Client: The target is a GGDEF domain-containing protein from Pseudomonadota: MSQATIELCEKFLYTLEWLLAVTKRYTSQVHFGLVHINFSNPRLLGDTYGAQEATHKLDQILINLQAAFRKTDLVARDGVDFWVLVPFTPTDEILADKIREIIAIASQSSLEIVERDISIFSLPFCVPELNQDYTAAEFLAYLKKNHVRLASHKIVLPPVTS

The starting nanobody, numbered sequentially along its chain, is: EVQLVESGGGLVQPGGSLRLSCAASDYTLSRYPMGWYRQAPGKGREFVAAISTIGKTEYADSVKGRFTISRDNSKNTVYLQMNSLRAEDTAVYYCAARKIMGDEPAYWGQGTQVTVSS

Backbone model:
Amino acid sequence: MSQATIELCEKFLYTLEWLLAVTKRYTSQVHFGLVHINFSNPRLLGDTYGAQEATHKLDQILINLQAAFRKTDLVARDGVDFWVLVPFTPTDEILADKIREIIAIASQSSLEIVERDISIFSLPFCVPELNQDYTAAEFLAYLKKNHVRLASHKIVLPPVTS
Amino acid sequence: EVQLVESGGGLVQPGGSLRLSCAASDYTLSRYPMGWYRQAPGKGREFVAAISTIGKTEYADSVKGRFTISRDNSKNTVYLQMNSLRAEDTAVYYCAARKIMGDEPAYWGQGTQVTVSS
């Protein structure tokens, strides 16, 4: 993981933790989207490109996502998982269509050999179990574990093979 | 790493035509919404034309009917055809890749000079 990638993860987690605290205090006033993108078959990426080249390609995904999202949006990578924070943005079909387009374009030619599993979360949640004091990292882990139940939108981009 | 390179600028007489090209070094970048902007001496940079990922075009009022933006994805290139050129079109023309979320440029080219003079 590069120095720039580590710094982006730290900024993302700091900002998310702050927003979670803000939404807890001002639940009716703050709304944001949180997007999870998973490249579902890291073994195939490693077998096809080798570990070093697969990592370089995933780092390029991070750069392409940053170029596609607004200056007010944050992007972070953790292995084959990517997270995007879209503040004050309705989590509707317009957003879902844009996310689908961005990920399809960003993964073209080399990374579309694997499935990309996308979950969009509309925050804050209304479920009582999420009123606990999570760190940002714990919150993201919880979302990954429970994405089928918690995501407002699910998008699957199937592998593009010949 | 990511580069946009403009070409095709030069000196042309009023009423003449010129075609600008913008080559992208990256396949992914060439598929983004793309735009042309210009900056006259002593002025701010202004929007000229844009083309979306699906080919929808947009133009500044000052160039509508005279300029045409187009894209060739097989060549990773965006074009600006400029017809009926006027002195006020004199500027440095910049190609930009635009963000899909929002409407602001993500990457800029270095620019190519267009001079319209008798």
């Amino acid at each position: 993981m590069s120095q720039a990638t580590i710094e982006l993860c730290e900024k993302f987690l700091y900002t998310l933790e702050w927003l979670l605290a803000v939404t807890k205090r001002y639940t009716s006033q703050v709304h944001f989207g949180l997007v999870h993108i998973n490249f579902s078959n890291p073994r195939l990426l490693g077998d096809t490109y080798g570990a070093q080249e697969a990592t370089h390609k995933l780092d390029q995904i991070l750069i392409n996502l940053q170029a596609a999202f607004r200056k007010t949006d944050l992007v972070a990578r953790d292995g084959v998982d990517f997270w995007v924070l879209v503040p004050f943005t309705p989590t509707d079909e317009i957003l879902a269509d844009k996310i689908r387009e961005i990920i399809a374009i960003a993964s073209q030619s080399s990374l579309e050999i694997v499935e990309r599993d996308i979950s969009i979360f509309s925050l804050p949640f209304c479920v009582p179990e999420l009123n606990q004091d999570y760190t940002a990292a714990e919150f993201l882990a919880y979302l990954k574990k429970n994405h089928v139940r918690l995501a407002s939108h699910k998008i699957v981009l199937p592998p593009v093979t010949s | 790493e990511v580069q946009l390179v403009e070409s095709g600028g030069g000196l042309v007489q009023p009423g003449g035509s010129l075609r600008l090209s913008c080559a992208a070094s990256d396949y992914t970048l060439s598929r983004y919404p793309m735009g042309w902007y210009r900056q006259a001496p002593g002025k701010g940079r202004e929007f000229v034309a844009a083309i979306s990922t699906i080919g929808k075009t947009e133009y500044a009022d000052s160039v509508k009917g005279r300029f045409t933006i187009s894209r060739d994805n097989s060549k990773n290139t965006v074009y600006l055809q400029m017809n009926s050129l006027r002195a006020e079109d004199t500027a440095v023309y910049y190609c930009a890749a635009r963000k899909i979320m929002g409407d602001e440029p993500a990457y800029w080219g270095q620019g190519t000079q267009v001079t319209v003079s008798s």

Consultant: Every structure and change in binding described here is predicted, not measured.

Client: What happens in the first step, with I100Q and E104Q in the binder's CDR3 loop?

Consultant: Predicted binding is much weaker. Binder Ile100 originally rests against target Ile102 and makes a backbone hydrogen bond with target Ala68, while binder Glu104 only grazes target Lys71. The variant cannot be placed reliably. Polar glutamine may suit that hydrophobic spot poorly, but the two substitutions are not separated here. The starting design remains the parent, the best design so far, on which the next step builds.

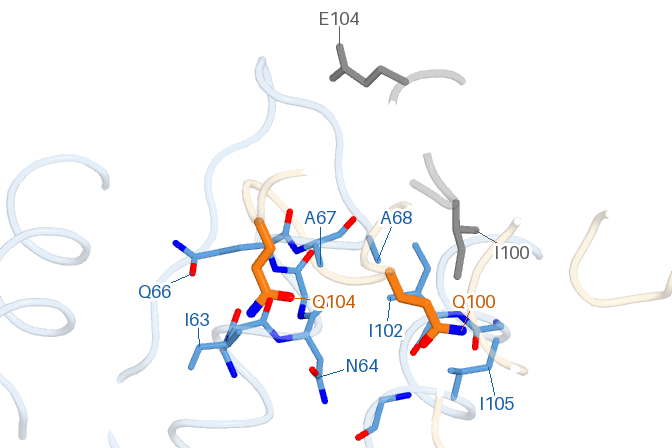
I100Q and E104Q laid onto the parent's pose, with old side chains gray, new ones orange and target residues, including Ala68 and Ile102, blue. These views use one predicted model apiece and draw its polar contacts as dashes; the description keeps to bonds found in a majority of the models.

Client: What about R31H in CDR1 with T53N in CDR2?

Consultant: The pair is predicted to weaken binding. In the parent, Arg31 hydrogen-bonds to target Gln108, and Thr53 hydrogen-bonds to target Glu101 while touching target Ile105. The variant has no dependable pose, so it is unclear which of these interactions suffers.

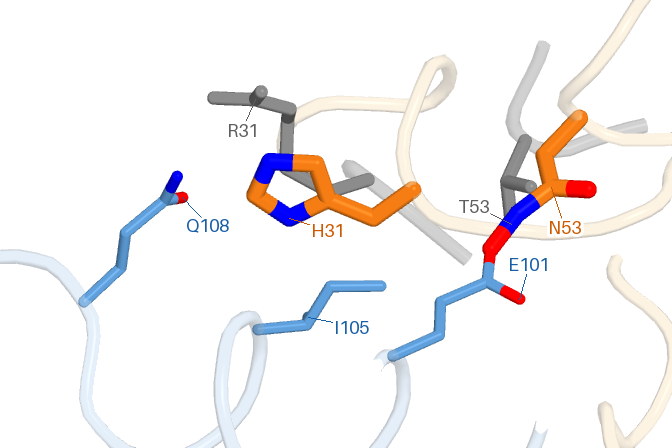
R31H and T53N beside target Glu101, Ile105 and Gln108.

Client: And Y27I with T28L, both in CDR1?

Consultant: Predicted binding is essentially unchanged, and the parent stays. Binder Tyr27 hydrogen-bonds to target Gln108 and binder Thr28 lies against target Asn64, whereas neither replacement holds a lasting contact. Binder Tyr32 also loses its hydrogen bond and some packing. These contacts seem to contribute little.

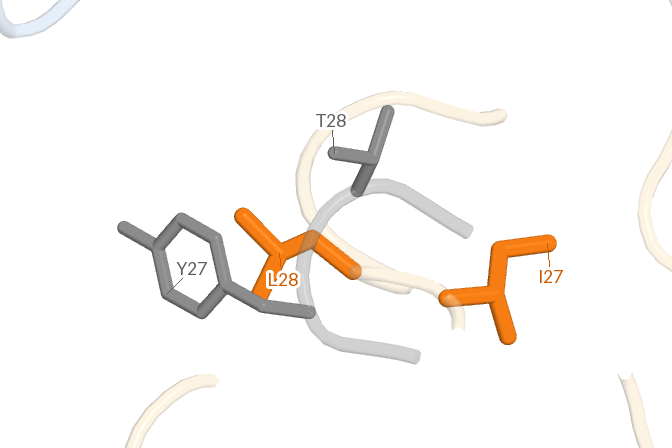
Y27I and T28L, with the old binder laid onto the new pose and no target residue near enough to draw.

Client: What does K99R do in CDR3?

Consultant: It is predicted to strengthen binding, and it enters the parent. Like the lysine, binder Arg99 hydrogen-bonds to the backbone of target Gln66 and Phe69 and touches Ala68, but it also lies along target Phe69, Arg70 and Lys71. Its broad guanidinium group probably suits the backbone carbonyls exposed where the target helix turns into a loop. Binder Tyr27 also picks up contact with target Ser109.

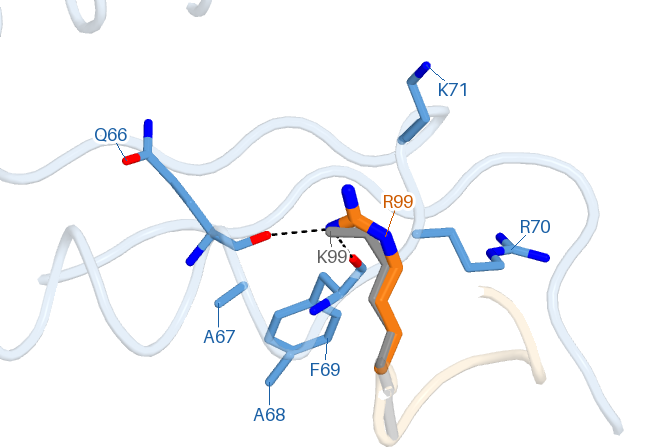
K99R beside the target stretch from Gln66 to Lys71.

Client: How does I100V fare next door?

Consultant: Predicted binding is reduced. Binder Ile100 fits against target Ala68, Glu101 and Ile102. Valine keeps the backbone bond to Ala68 and adds one to target Lys98, but of that packing only the Ile102 contact survives. Being a carbon shorter, it probably fills the site less well. Binder Tyr27 and Thr28 lose contacts too.

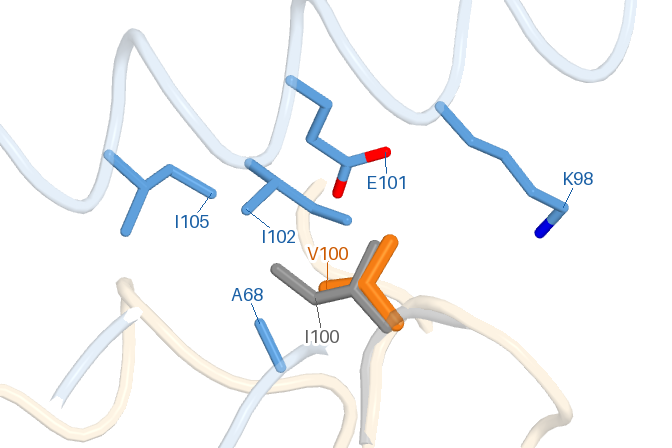
I100V among target Ala68, Lys98, Glu101, Ile102 and Ile105.

Client: Suppose I100Q comes together with M101L.

Consultant: Then predicted binding is far weaker. Both binder residues keep their backbone bonds to target Ala68, but Gln100 no longer packs against target Ala68 or Glu101. Binder Leu101 still meets target Phe69, Arg70, Leu95 and Lys98, though it lacks methionine's reach to Pro90. The backbone bonds appear insufficient without well-fitting side chains, although neither substitution can be blamed alone.

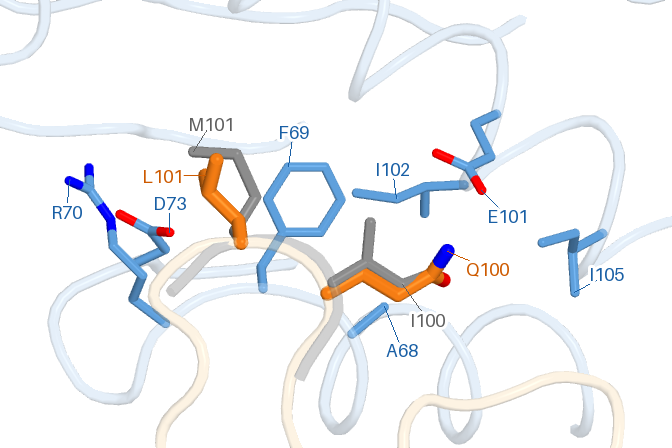
I100Q and M101L near target Ala68, Phe69, Arg70, Glu101 and Ile102.

Client: What comes of T28V with M101E?

Consultant: This step is predicted to weaken binding greatly. The parent's Thr28 hydrogen-bonds to target Asn64, and its Met101 sits in a largely hydrophobic pocket including target Phe69 and Leu95. No trustworthy pose emerges for the variant. Burying a charged glutamate there is plausibly costly, though valine also removes the threonine hydroxyl.

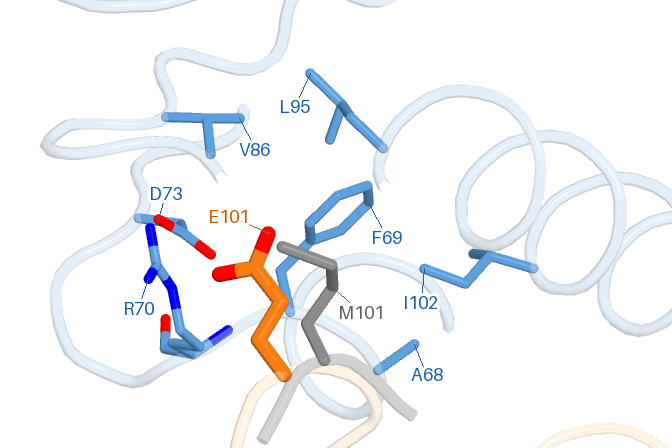
M101E laid onto the parent's pose, near target Phe69, Arg70, Asp73, Val86 and Leu95.

Client: And R31Y with E104R?

Consultant: Predicted binding is sharply reduced. The parent's Arg31 hydrogen-bonds to target Gln108, and its Glu104 rests against target Lys71. Where the variant sits is uncertain. An arginine near that lysine could be repelled, and a rigid tyrosine ring could crowd the target helix, but both ideas are conjecture.

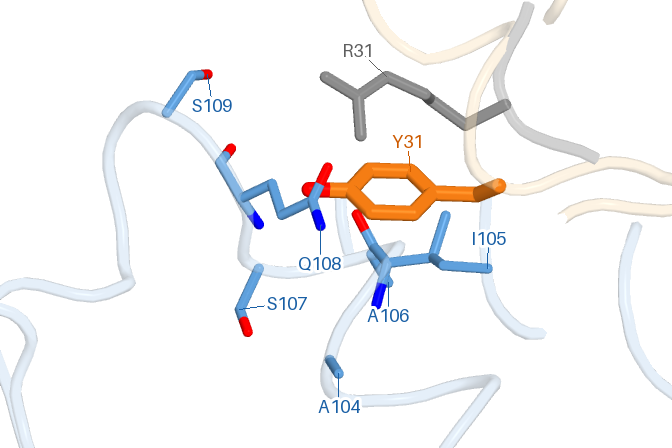
R31Y laid onto the parent's pose, beside target Ala104 through Ser109.

Client: What does T53V do by itself?

Consultant: It is predicted to weaken binding. Valine has nearly threonine's shape, with a methyl in place of the hydroxyl. It stays against target Ile105 but loses the hydrogen bond and packing with target Glu101. That suggests the hydroxyl matters, although binder Tyr27 and Thr28 also shed contacts.

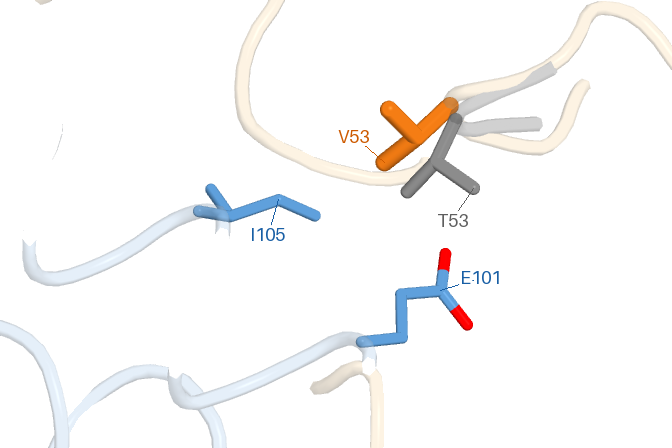
T53V beside target Glu101 and Ile105.

Client: Next is R31I with G102D. What is the result?

Consultant: Predicted binding is improved, and both substitutions join the parent. The pose shifts, and binder residue 31 trades its hydrogen bond to target Gln108 for hydrophobic contact with target Ala68 and Ile105. Binder Asp102, like the glycine, only brushes target Arg70. Binder Arg99 gains a hydrogen bond to the backbone of target Ala67, and binder Ile100 and Met101 gain packing, while Tyr27 and Thr28 lose contacts. Covering nonpolar surface across the two target helices is a plausible cause, but the aspartate may contribute too.

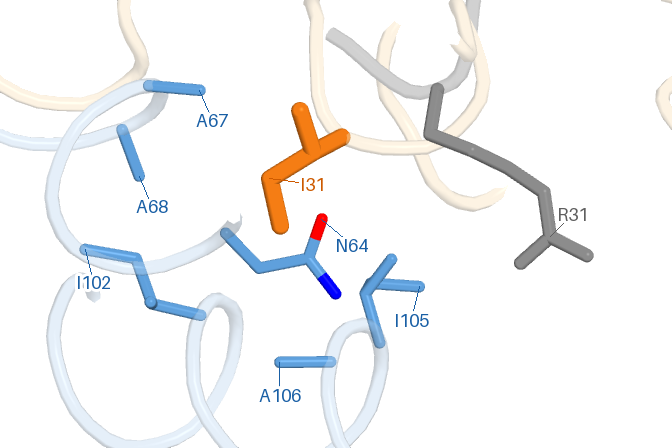
R31I, with the old binder laid onto the new pose, near target Ala68, Ile102, Ile105 and Ala106.

Client: How do Y27M and I100Q behave on this parent?

Consultant: Predicted binding is weaker. Binder position 27 has no stable contact before or after. Binder Gln100 gains a hydrogen bond to target Glu101 but gives up packing against target Ala68, Lys98 and Glu101, keeping Ile102. The polar contact seems not to repay the lost fit, though an effect of Met27 cannot be excluded.

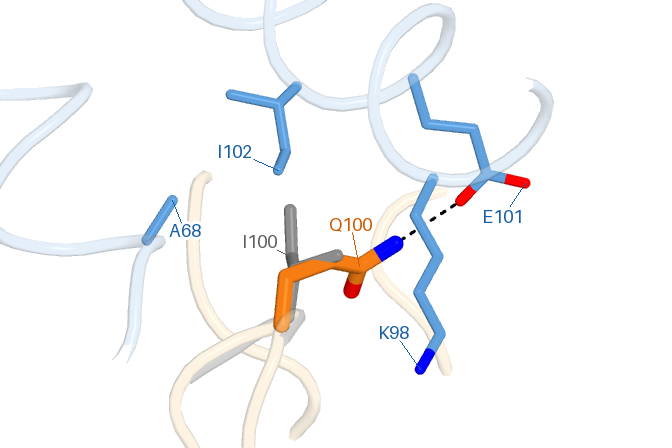
I100Q among target Ala68, Lys98, Glu101 and Ile102.

Client: What about Y27F with Y32R?

Consultant: Together they are predicted to weaken binding. Binder Phe27 holds no consistent contact, and binder Arg32 touches target Ala67 as the tyrosine does. Binder Arg99 loses its hydrogen bond to the Ala67 backbone, yet it and Ile31 gain some packing. These mixed changes do not clearly explain the result.

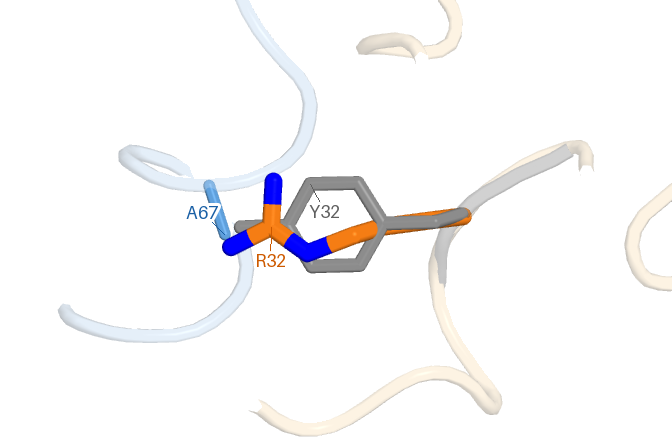
Y32R beside target Ala67.

Client: And S30K in CDR1 with I54L in CDR2?

Consultant: Predicted binding is stronger, making this the new parent. Binder Ser30 and Ile54 hardly reach target Ile105, whereas Lys30 and Leu54 both settle against it. Lysine's long hydrocarbon stem and leucine's more distant branch point probably help enclose this hydrophobic side chain. How the gain divides between them is unknown.

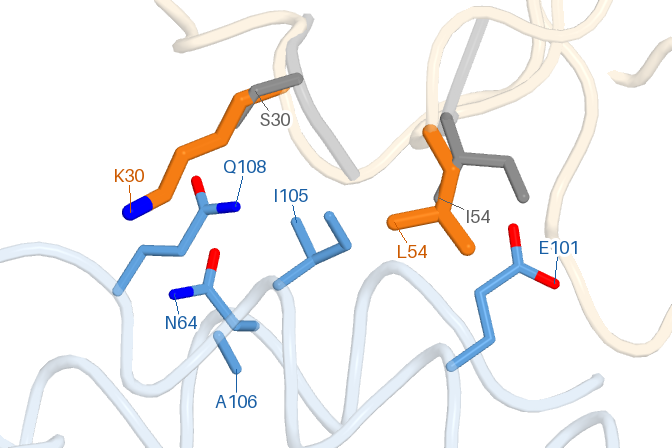
S30K and I54L with target Asn64, Glu101, Ile105, Ala106 and Gln108.

Client: What follows from K30M with M101W?

Consultant: Predicted binding is greatly reduced. The parent's Lys30 leans on target Ile105, and its Met101 nestles among target Ala68, Phe69, Arg70, Leu95, Lys98 and Ile102. The variant finds no convincing position. A rigid indole may be too bulky for a pocket that takes flexible methionine, but the substitution at 30 confounds that reading.

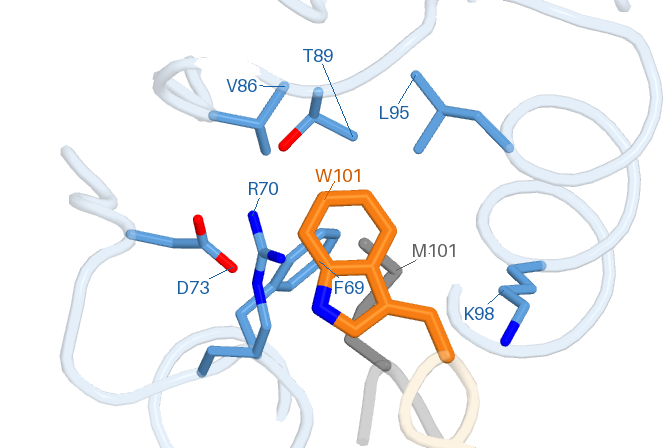
M101W near target Phe69, Arg70, Val86, Leu95 and Lys98.

Client: How does I31L alone compare?

Consultant: It is predicted to weaken binding. Binder Ile31 spans target Ala68, Ile102, Ile105 and Ala106. Leucine keeps Ile105 and Ala106 but meets target Asn64 in place of Ala68 and Ile102, and binder Leu54 loses touch with Ile105. A new salt bridge from binder Glu1 to target Lys71 does not make up the difference. Since leucine and isoleucine are isomers, shape appears to matter here beyond hydrophobicity.

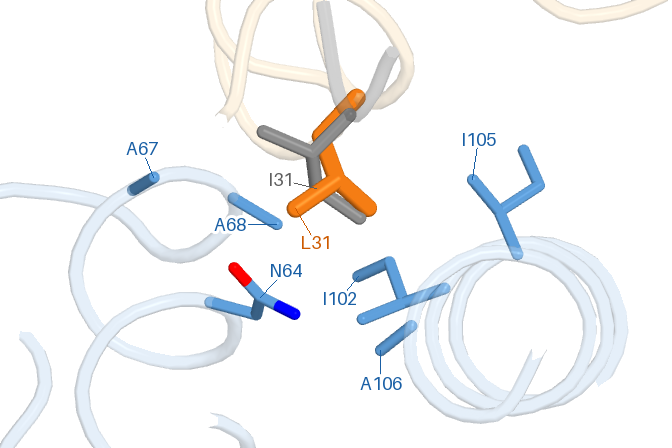
I31L among target Asn64, Ala68, Ile102, Ile105 and Ala106.

Client: And I31Y with Y32I?

Consultant: Predicted binding is much weaker. In the parent, Ile31 fits between the target helices and Tyr32 rests on target Ala67. The variant's placement is too uncertain to assign contacts. Tyrosine may overfill the space at 31, and removing the ring at 32 may add to the cost.

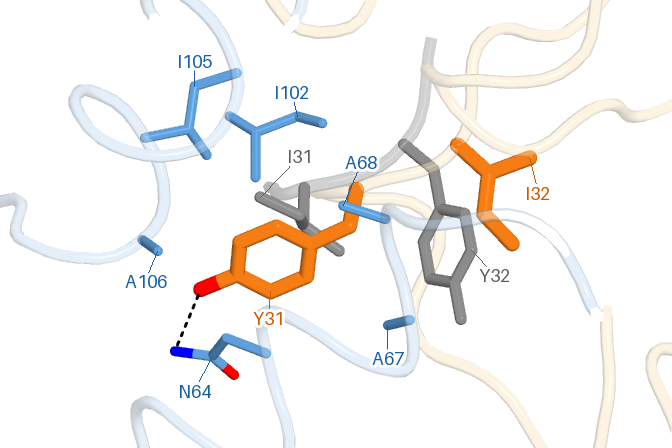
I31Y and Y32I near target Ala67, Ala68, Ile102 and Ile105.

Client: What does I100Y do?

Consultant: Predicted binding is reduced. Binder Tyr100 keeps the backbone bond and all of isoleucine's packing partners, and adds a hydrogen bond to target Glu101, so its own contacts do not explain the loss. Binder Arg99 does lose its bond to the backbone of target Ala67, which hints that the larger ring disturbs the loop.

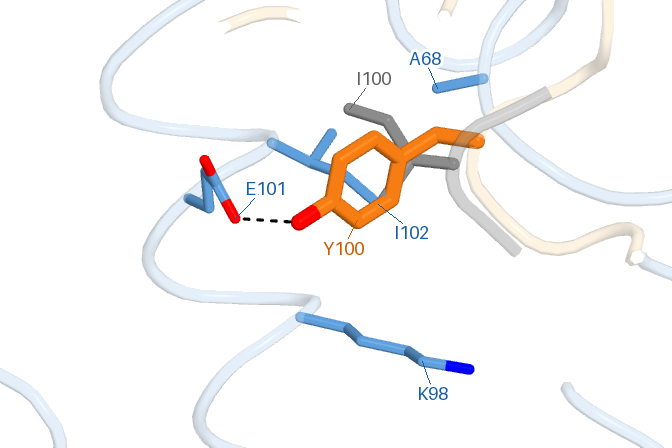
I100Y among target Ala68, Lys98, Glu101 and Ile102.

Client: What happens with T28S and R99S?

Consultant: They are predicted to weaken binding severely. Binder residue 28 only skims target Asn64 either way. Binder Arg99 hydrogen-bonds to the backbone of target Gln66, Ala67 and Phe69, whereas short Ser99 reaches only that of Ala68. Binder Ile100 and Met101 also lose their backbone bonds to Ala68. The arginine probably helps hold CDR3 in register, though this step does not isolate it.

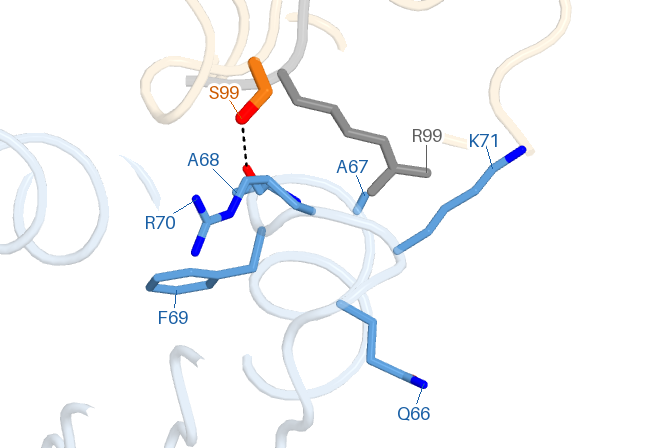
R99S beside the target stretch from Gln66 to Lys71.

Client: Which design is best overall?

Consultant: The one carrying S30K, R31I, I54L, K99R and G102D. Its predicted binding is far stronger than the starting design's, and its interface is modelled with confidence. Its sequence is: EVQLVESGGGLVQPGGSLRLSCAASDYTLKIYPMGWYRQAPGKGREFVAAISTLGKTEYADSVKGRFTISRDNSKNTVYLQMNSLRAEDTAVYYCAARRIMDDEPAYWGQGTQVTVSS

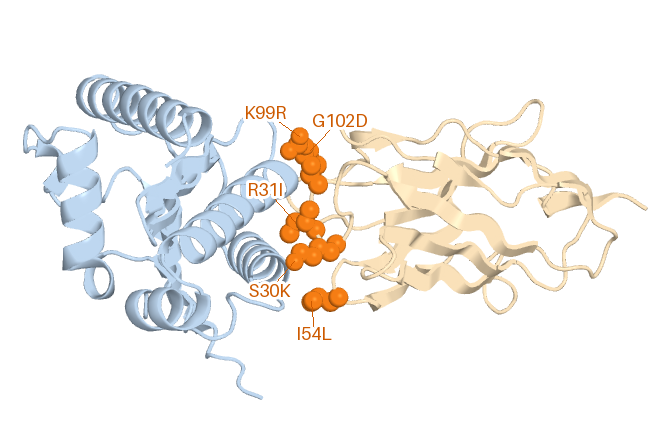
The whole final complex, with the target pale blue, the binder pale orange and side chains that differ from the start as orange spheres.

Client: So what does this target want from a binder?

Consultant: The predictions favor a CDR3 anchored around target Ala68. That means arginine at binder position 99 to hydrogen-bond with the target backbone, isoleucine at 100 against target Ile102, and flexible methionine at 101 in the pocket by target Phe69 and Leu95, with the backbones of 100 and 101 bonded to Ala68.

They also favor surrounding target Ile105, using isoleucine at binder position 31, lysine at 30 together with leucine at 54, and threonine at 53, whose hydroxyl reaches target Glu101. Binder Tyr32 seems worth keeping, while positions 27 and 28 appear to matter little and the separate value of Asp102 is unknown.

The predictions disfavor a smaller or aromatic residue at binder position 100, leucine at 31 and losing the hydroxyl at 53. Paired substitutions also caution against glutamine at 100, a short side chain at 99, rings at 31, and branched, charged or bulky replacements at 101. At position 100 in particular, they favor a close hydrophobic fit over an extra hydrogen bond.